Mutational analysis of a minibinder against an Omnitrophota response regulatory protein

A loop phenylalanine, its backbone open to hydrogen bonding, marks one end of the binding site on a response regulatory domain-containing protein from unclassified Candidatus Omnitrophota. The site continues along a helix rich in leucine and arginine. All structures here are models, and the effects on binding are estimates that no experiment has tested.

Target: MSGLTTAVETEKAYVLIIDDDPLLTKTLKKVLGREGYFVDTASNGEEGIRKAKSGFFHLVLCDIRMPGLDGLMTIQHIKDFQKKAGVGKSGFIVITAYDSDENRQNAFQLGVTDFLVKPFDLDKFLGVIEHNASPLAQETPIEEVQKLNQRLKRLLSALPHYDQPKPNPRT

Starting binder: SLKESEFDSQDEYLFYLDIKENPAEKSEVLKQDLKDNIEYTKGHIKRTKSKKKKKLFKEELKIAKKELKRLKKYMKEQ

This is the structural model for those sequences.
């Protein structure tokens, strides 16, 4: 029993899964959790965007076809946020039921790192996650938060007299 | 004044210059960015099981909250 405590305290990487299939997301979360990943899920694009804005994820898996905001638009919104906020860039994996040159080209133009075709077995899924997470795990969540604080400090220094008292108007 | 090489990207440097030119307008943007940073850091505190790592995030949260308070005071004095 004691050996399990040590394994639970260490996360390999942070993963967000955005897919409207609740059985799939529940299954993938359980599988990745057993492998030592921190996993959160979202059932639609809007929820996925909110979660990506509330903390760093090394990987974001996003289904292309969802009701409402589609997956490519969801990825674009998250990338735009990360660029504006100056946080570390997530890797993006597109999930699709149909593998075509067009779908791969569209995903490539958004800069996604991998493409996962449904249906997939769990061994393939785990292989794709480990391959994409391993290079990205160099950036830890604490380092990302520290960079964000440093970035905001640099930007605030542009404000007139921010680091100095305003001149006294009496003379 | 900071040089372009001190920024992580050209976009960040251009935003820095825009703040210099439009300080009142961009103060509101920076305030929201600080609030977003605080929520981002709080999210990591909730996720983290390690007491040591959680303490590191709490230290960064304190820095961000102090900076937000400083910016709010600056904006009132304009």
């Amino acid at each position: 029993m004691s050996g399990l405590t040590t394994a639970v305290e260490t996360e390999k990487a942070y993963v967000l899964i955005i897919d409207d299939d609740p059985l799939l997301t529940k299954t993938l979360k359980k599988v990745l959790g057993r492998e030592g990943y921190f996993v959160d899920t979202a059932s639609n694009g809007e929820e996925g965007i909110r979660k990506a804005k509330s903390g760093f994820f090394h990987l974001v898996l996003c289904d292309i076809r969802m009701p409402g905001l589609d997956g490519l638009m969801t990825i674009q919104h998250i990338k735009d946020f990360q660029k504006k906020a100056g946080v570390g860039k997530s890797g993006f994996i597109v999930i699709t039921a149909y593998d075509s040159d067009e779908n791969r080209q569209n995903a490539f133009q958004l800069g996604v790192t991998d493409f996962l075709v449904k249906p997939f077995d769990l061994d393939k899924f785990l292989g794709v996650i480990e391959h994409n997470a391993s290079p990205l795990a160099q950036e830890t969540p604490i380092e990302e938060v520290q960079k964000l604080n440093q970035r905001l400090k640099r930007l605030l220094s542009a404000l007139p007299h921010y680091d100095q008292p305003k001149p006294n108007p009496r003379t | 004044s900071l040089k372009e090489s001190e920024f992580d990207s050209q976009d960040e440097y251009l935003f820095y210059l825009d703040i210099k030119e439009n300080p009142a307008e961009k103060s509101e943007v920076l305030k929201q960015d600080l609030k977003d940073n605080i929520e981002y850091t709080k999210g990591h505190i909730k996720r983290t099981k390690s007491k040591k790592k959680k303490k590191l995030f709490k230290e960064e949260l304190k820095i961000a909250k102090k900076e937000l308070k400083r910016l709010k005071k600056y904006m009132k004095e304009q």

The 78-residue binder has three helices. Each candidate is compared with the parent sequence, the best design up to that point, and replaces it only by coming out ahead.

A64Q leaves the prediction level. In the binder's third helix, Ala64 hardly reaches target Asn149, whereas glutamine hydrogen-bonds to it. Binder Asn37 loses its own bond to Asn149, which may cancel the gain.

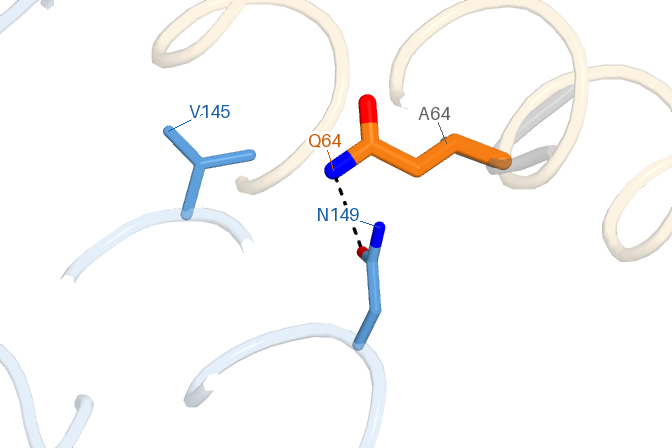
A64Q near target Val145 and Asn149, with the old side chain gray, the new one orange and target residues blue. Dashes in these pictures mark polar contacts in a single prediction; the text goes by what most predictions agree on, which may be fewer bonds.

T48I+L56F also comes out even. Binder loop position 48 only grazes target Tyr14 with either side chain, and phenylalanine at binder position 56 rests on target Ile142 as leucine does.

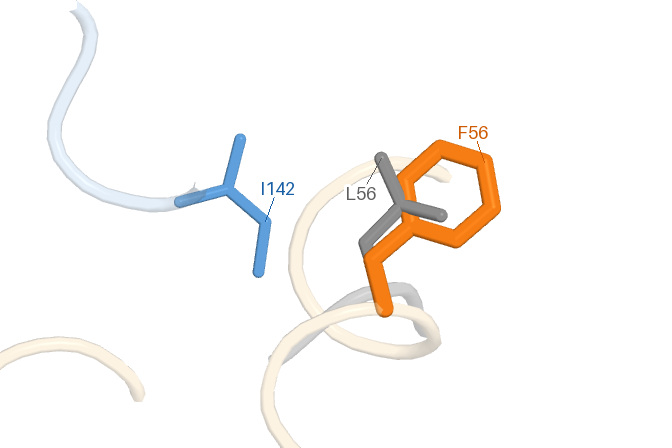
L56F beside target Ile142.

D33M+K53D+E67N comes out ahead in the prediction and becomes the parent sequence. In the binder's second helix, Asp33 scarcely meets the target, but methionine packs against target Ala85 and Leu152, plausibly a better match for these nonpolar groups. Binder Asp53 makes little contact, and Asn67 stays on target Leu156 without glutamate's hydrogen bond to Tyr162. No mutation can be credited individually.

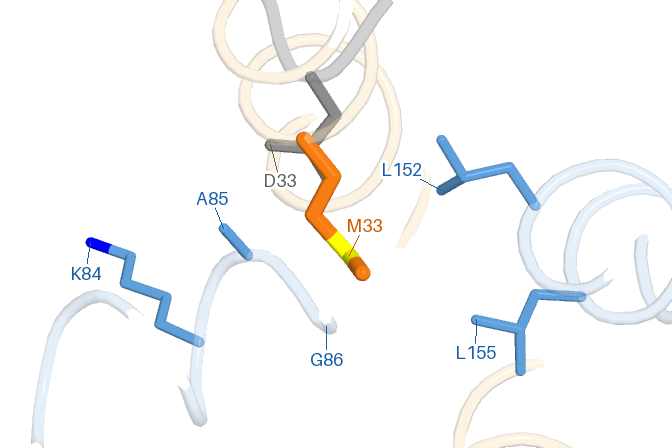
D33M among target Lys84, Ala85 and Leu152.

With H44Y+K52H, the prediction falls behind. Tyrosine preserves binder His44's hydrogen bond to the target Phe56 backbone, while exchanging contact with Gly55 for Tyr14 and Val145. Binder position 52 remains clear of the target, so a poorer fit of the larger ring is a possible cause.

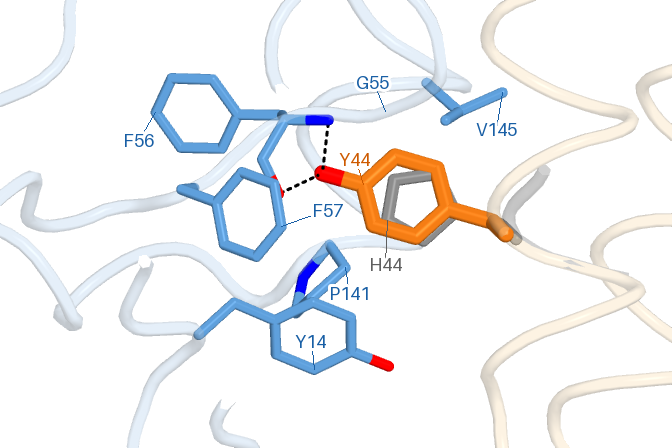
H44Y near target Tyr14, Gly55, Phe56 and Val145.

E12Y makes no appreciable difference. In the binder's first helix, Glu12 forms salt bridges with target Arg151 and Arg154. Tyrosine gives these up and lies against Gly86 and Arg151, and binder Asp8 loses its bridge to Arg154. The new packing may compensate.

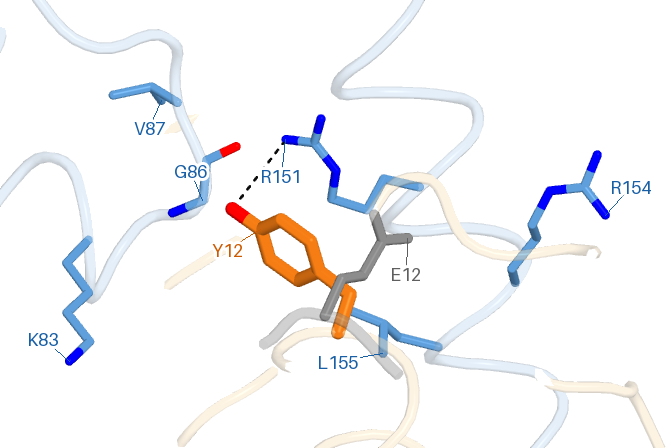
E12Y with target Gly86, Arg151 and Arg154.

N37M likewise ties with the parent sequence. Methionine trades binder Asn37's hydrogen bond to target Asn149 for broader packing that includes Val145, which binder Thr41 no longer touches.

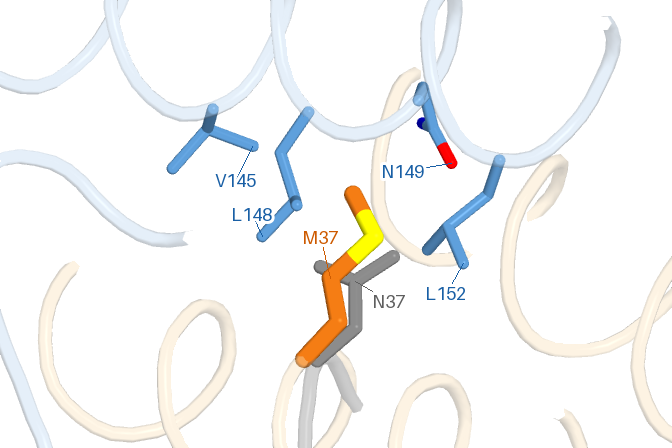
N37M facing target Val145, Leu148, Asn149 and Leu152.

For E6P+P23Q+L56F, the prediction is essentially unchanged. Proline in the binder's N-terminal loop removes a backbone hydrogen bond to target Arg154, apparently a dispensable one. Binder Gln23 and Phe56 retain the contacts with target Pro160 and Ile142, respectively.

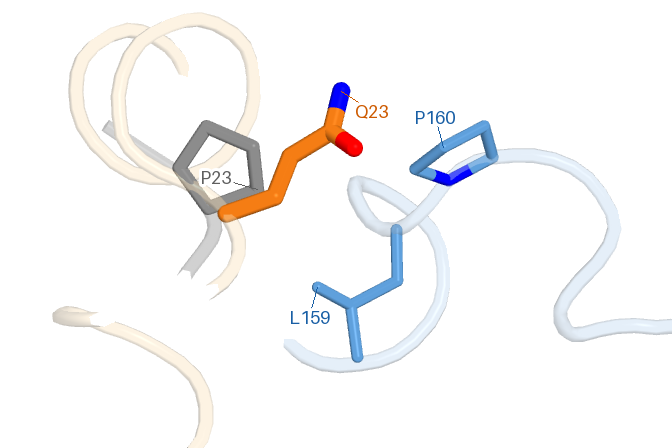
P23Q next to target Leu159 and Pro160.

A64Q, applied to the current parent sequence, comes out ahead and is carried forward. Glutamine again takes over from binder Asn37 in bonding to target Asn149, and binder Tyr40 now reaches target Phe81. The benefit seems to depend on the surrounding sequence, though the contacts do not clearly show why.

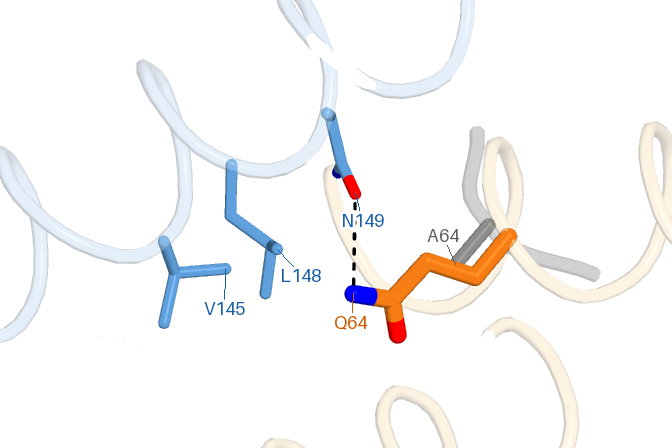
A64Q with target Val145, Leu148 and Asn149.

K20M comes out neither ahead nor behind. Both side chains at this first-helix position lean on target Ala158, a contact that probably needs only their aliphatic portion.

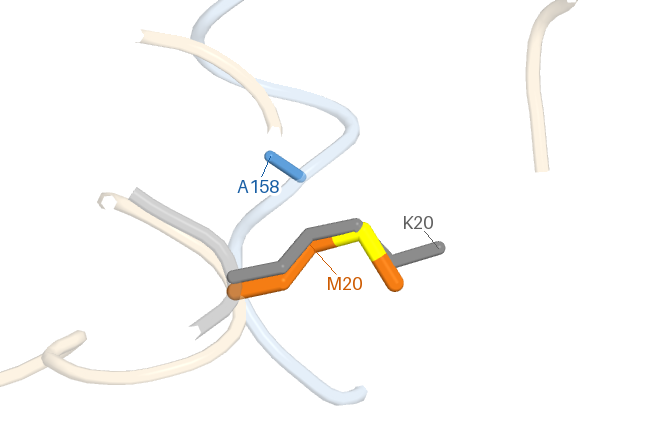
K20M against target Ala158.

P23V+L30T+Y40F lands far behind in the prediction. Binder Val23 still meets target Pro160, but the shorter, more polar Thr30 loses target Leu159, and binder Phe40, lacking the hydroxyl, loses Phe81. The binder's N-terminal loop also releases contacts with target Arg154. Thinner packing from the second helix may be responsible, although no mutation is isolated.

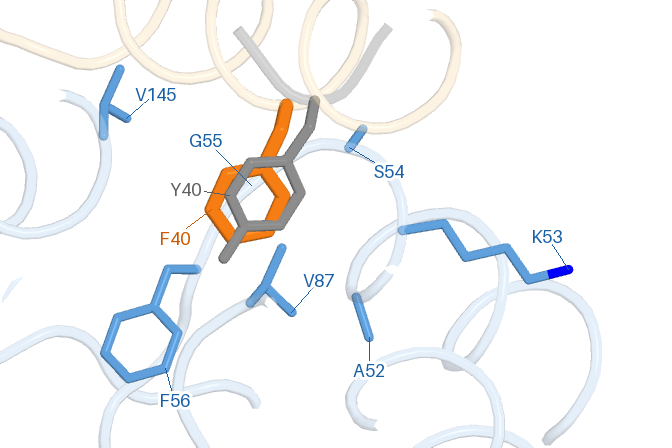
Y40F near target Gly55, Phe56 and Val87.

D8E leaves the prediction where it was. Either acid in the binder's N-terminal loop pairs with target Arg151 and Arg154, whose flexible side chains presumably accommodate the extra length.

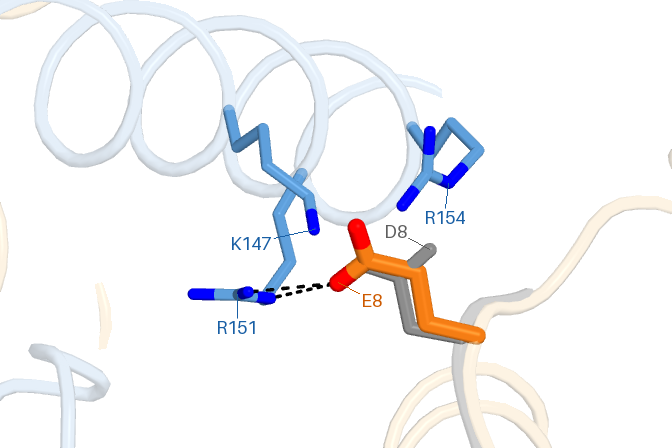
D8E with target Arg151 and Arg154.

E12V+L30W+M33Y comes out well behind, and the binder shifts on the target. Binder Val12 cannot form a salt bridge, Trp30 leaves target Leu156 and Leu159 for Leu155, and Tyr33 hydrogen-bonds to the target Ala85 backbone. Since E12Y tolerates losing the acid, crowding by the two large rings is a plausible explanation.

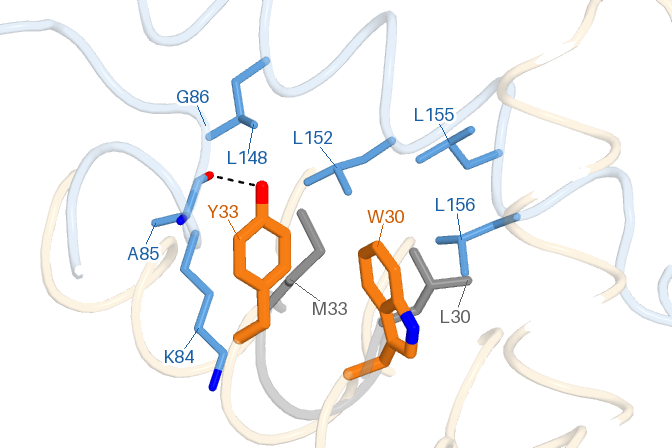
M33Y and L30W near target Ala85, Leu152, Leu155 and Leu156.

F7V+F57L+E60Q puts the candidate behind in the prediction. Valine at binder position 7 largely withdraws from target Arg154, and leucine at binder position 57 no longer reaches target Pro141. Binder Gln60 keeps glutamate's contacts, including hydrogen bonds to target Asn149, so the lost aromatic surfaces may matter more.

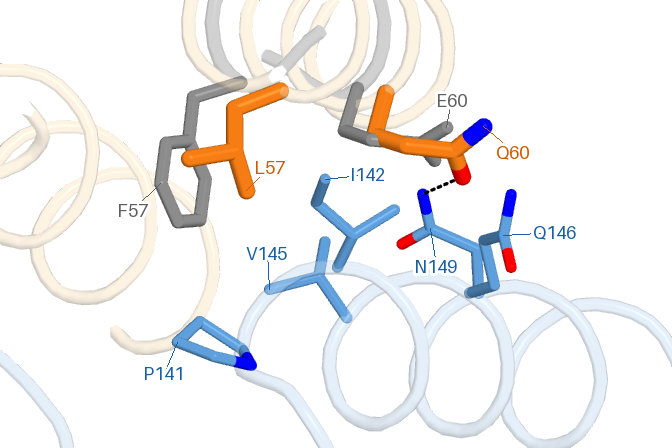
E60Q and F57L beside target Pro141, Ile142, Val145 and Asn149.

K20E+M33H also trails the parent sequence. Binder Glu20 stays on target Ala158, while His33 exchanges methionine's packing on Ala85 for contact with Lys84 and a hydrogen bond to its backbone. A polar ring may suit this patch less well, but the charge reversal could also contribute.

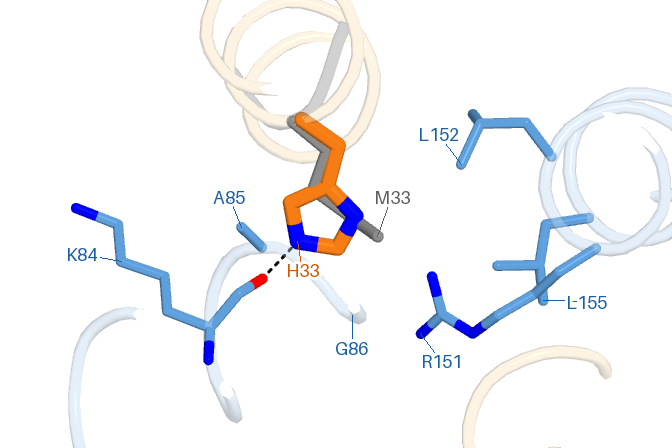
M33H near target Lys84 and Ala85.

With P23D+G43K+H44Q, the prediction drops far behind and the binder changes position. Binder Asp23 remains on target Pro160, and Lys43 finds no lasting partner. Gln44 abandons histidine's packing and hydrogen bond at target Phe56 and bonds to Tyr14 instead. Losing that anchor may help explain the movement.

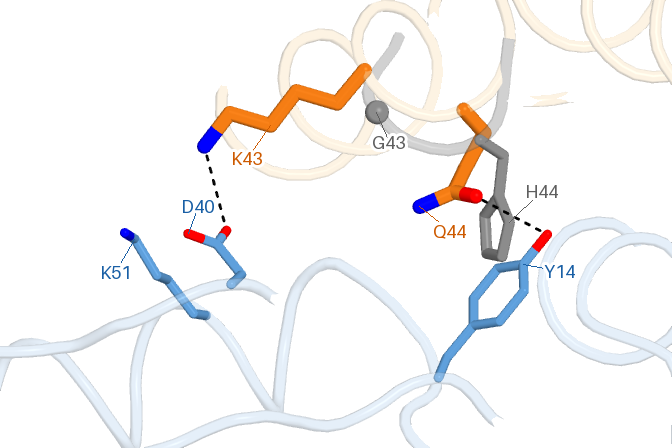
H44Q and G43K near target Tyr14, Asp40 and Lys51, with the old binder overlaid on the new pose.

F15Q+N37A comes out ahead, and both mutations enter the parent sequence. Binder Gln15 still contacts target Leu155, and Ala37 still contacts Leu148, asparagine having already lost its bond to Asn149. Binder Leu30 and Met33 now reach target Leu155, and Leu34 reaches Leu156, although other contacts lapse. The smaller side chains may let the helices settle more snugly, but their contributions cannot be separated.

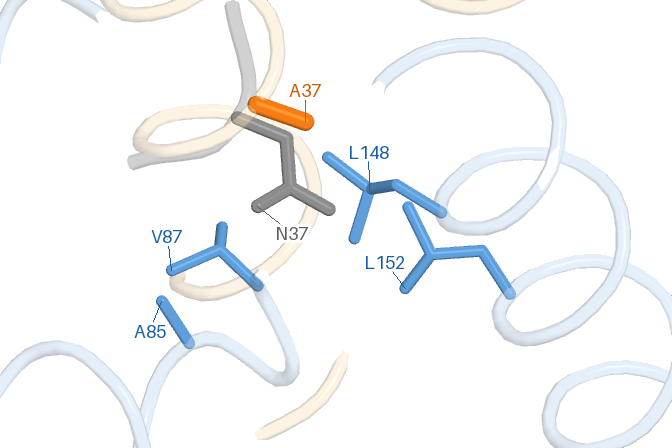
N37A near target Leu148 and Leu152.

G43I+R47Q+L71I falls far behind in the prediction, with the binder displaced. Binder Arg47 lies across target Phe38, Gly55 and Phe57 and hydrogen-bonds to the Ser54 backbone, all of which glutamine loses. Binder Ile43 takes up contact with target Phe38, and Ile71 extends from target Leu156 to Leu159 and Tyr162. Losing arginine's reach and adding bulk in place of glycine could each unseat the second helix.

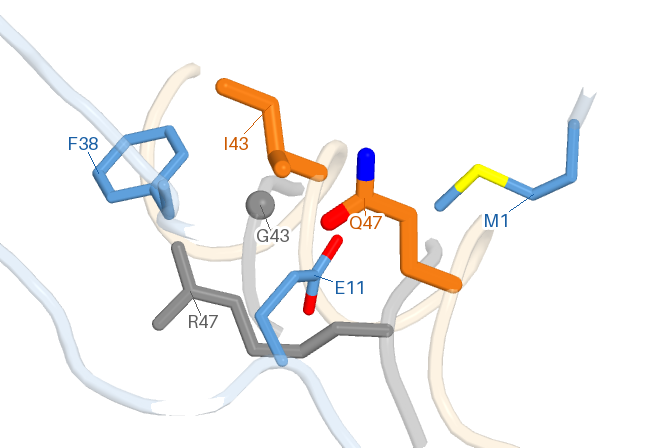
R47Q and G43I near target Glu11 and Phe38, with the old binder overlaid on the new pose.

L34Y comes out level. Tyrosine in the binder's second helix keeps leucine's contact with target Leu156 and adds Leu152, suggesting room for a ring but little benefit from it.

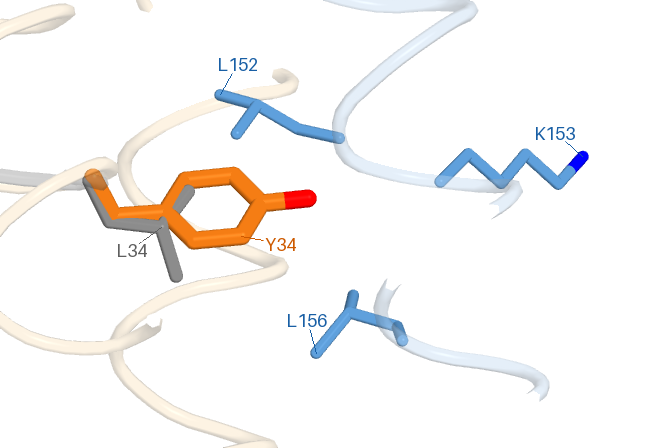
L34Y against target Leu152 and Leu156.

The best design overall carries F15Q+D33M+N37A+K53D+A64Q+E67N. It comes out far ahead of the starting binder in the prediction, with a confidently modeled interface.

Final binder: SLKESEFDSQDEYLQYLDIKENPAEKSEVLKQMLKDAIEYTKGHIKRTKSKKDKKLFKEELKIQKKNLKRLKKYMKEQ

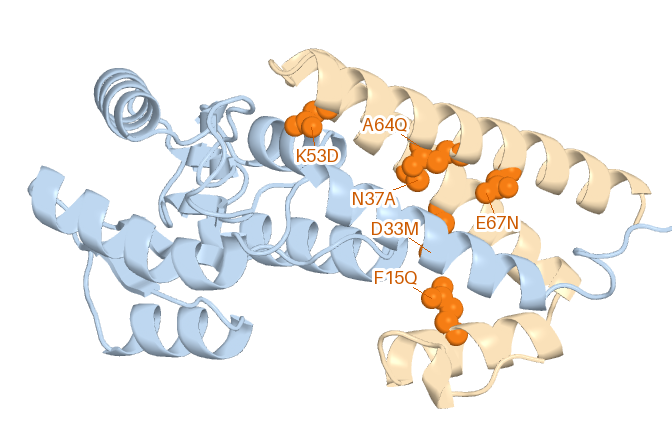
The final complex, with the target pale blue, the binder pale orange and the mutated side chains as orange spheres.

At the target's Phe56 loop, the predictions favor binder Tyr40, His44 and Arg47, which combine packing with hydrogen bonds to the target backbone, and a glycine at binder position 43. Along the target's leucine-rich surface, they favor aliphatic side chains at binder positions 30 and 33, with Ala37 and Gln15 adopted together. Binder Phe57 covers target Pro141, Ile142 and Val145, while Glu60 and Gln64 supply hydrogen bonds to target Asn149. An acid of either length at binder position 8 complements target Arg151 and Arg154, and binder positions 12, 34 and 56 tolerate aromatic rings without predicted gain.

The predictions argue against replacing binder residues 40, 43, 44 or 47, putting rings at 30 or 33, shortening Leu30, or trimming the phenylalanines at 7 and 57. Each of these cautions rests on combined mutations, so the cost of any single change remains uncertain.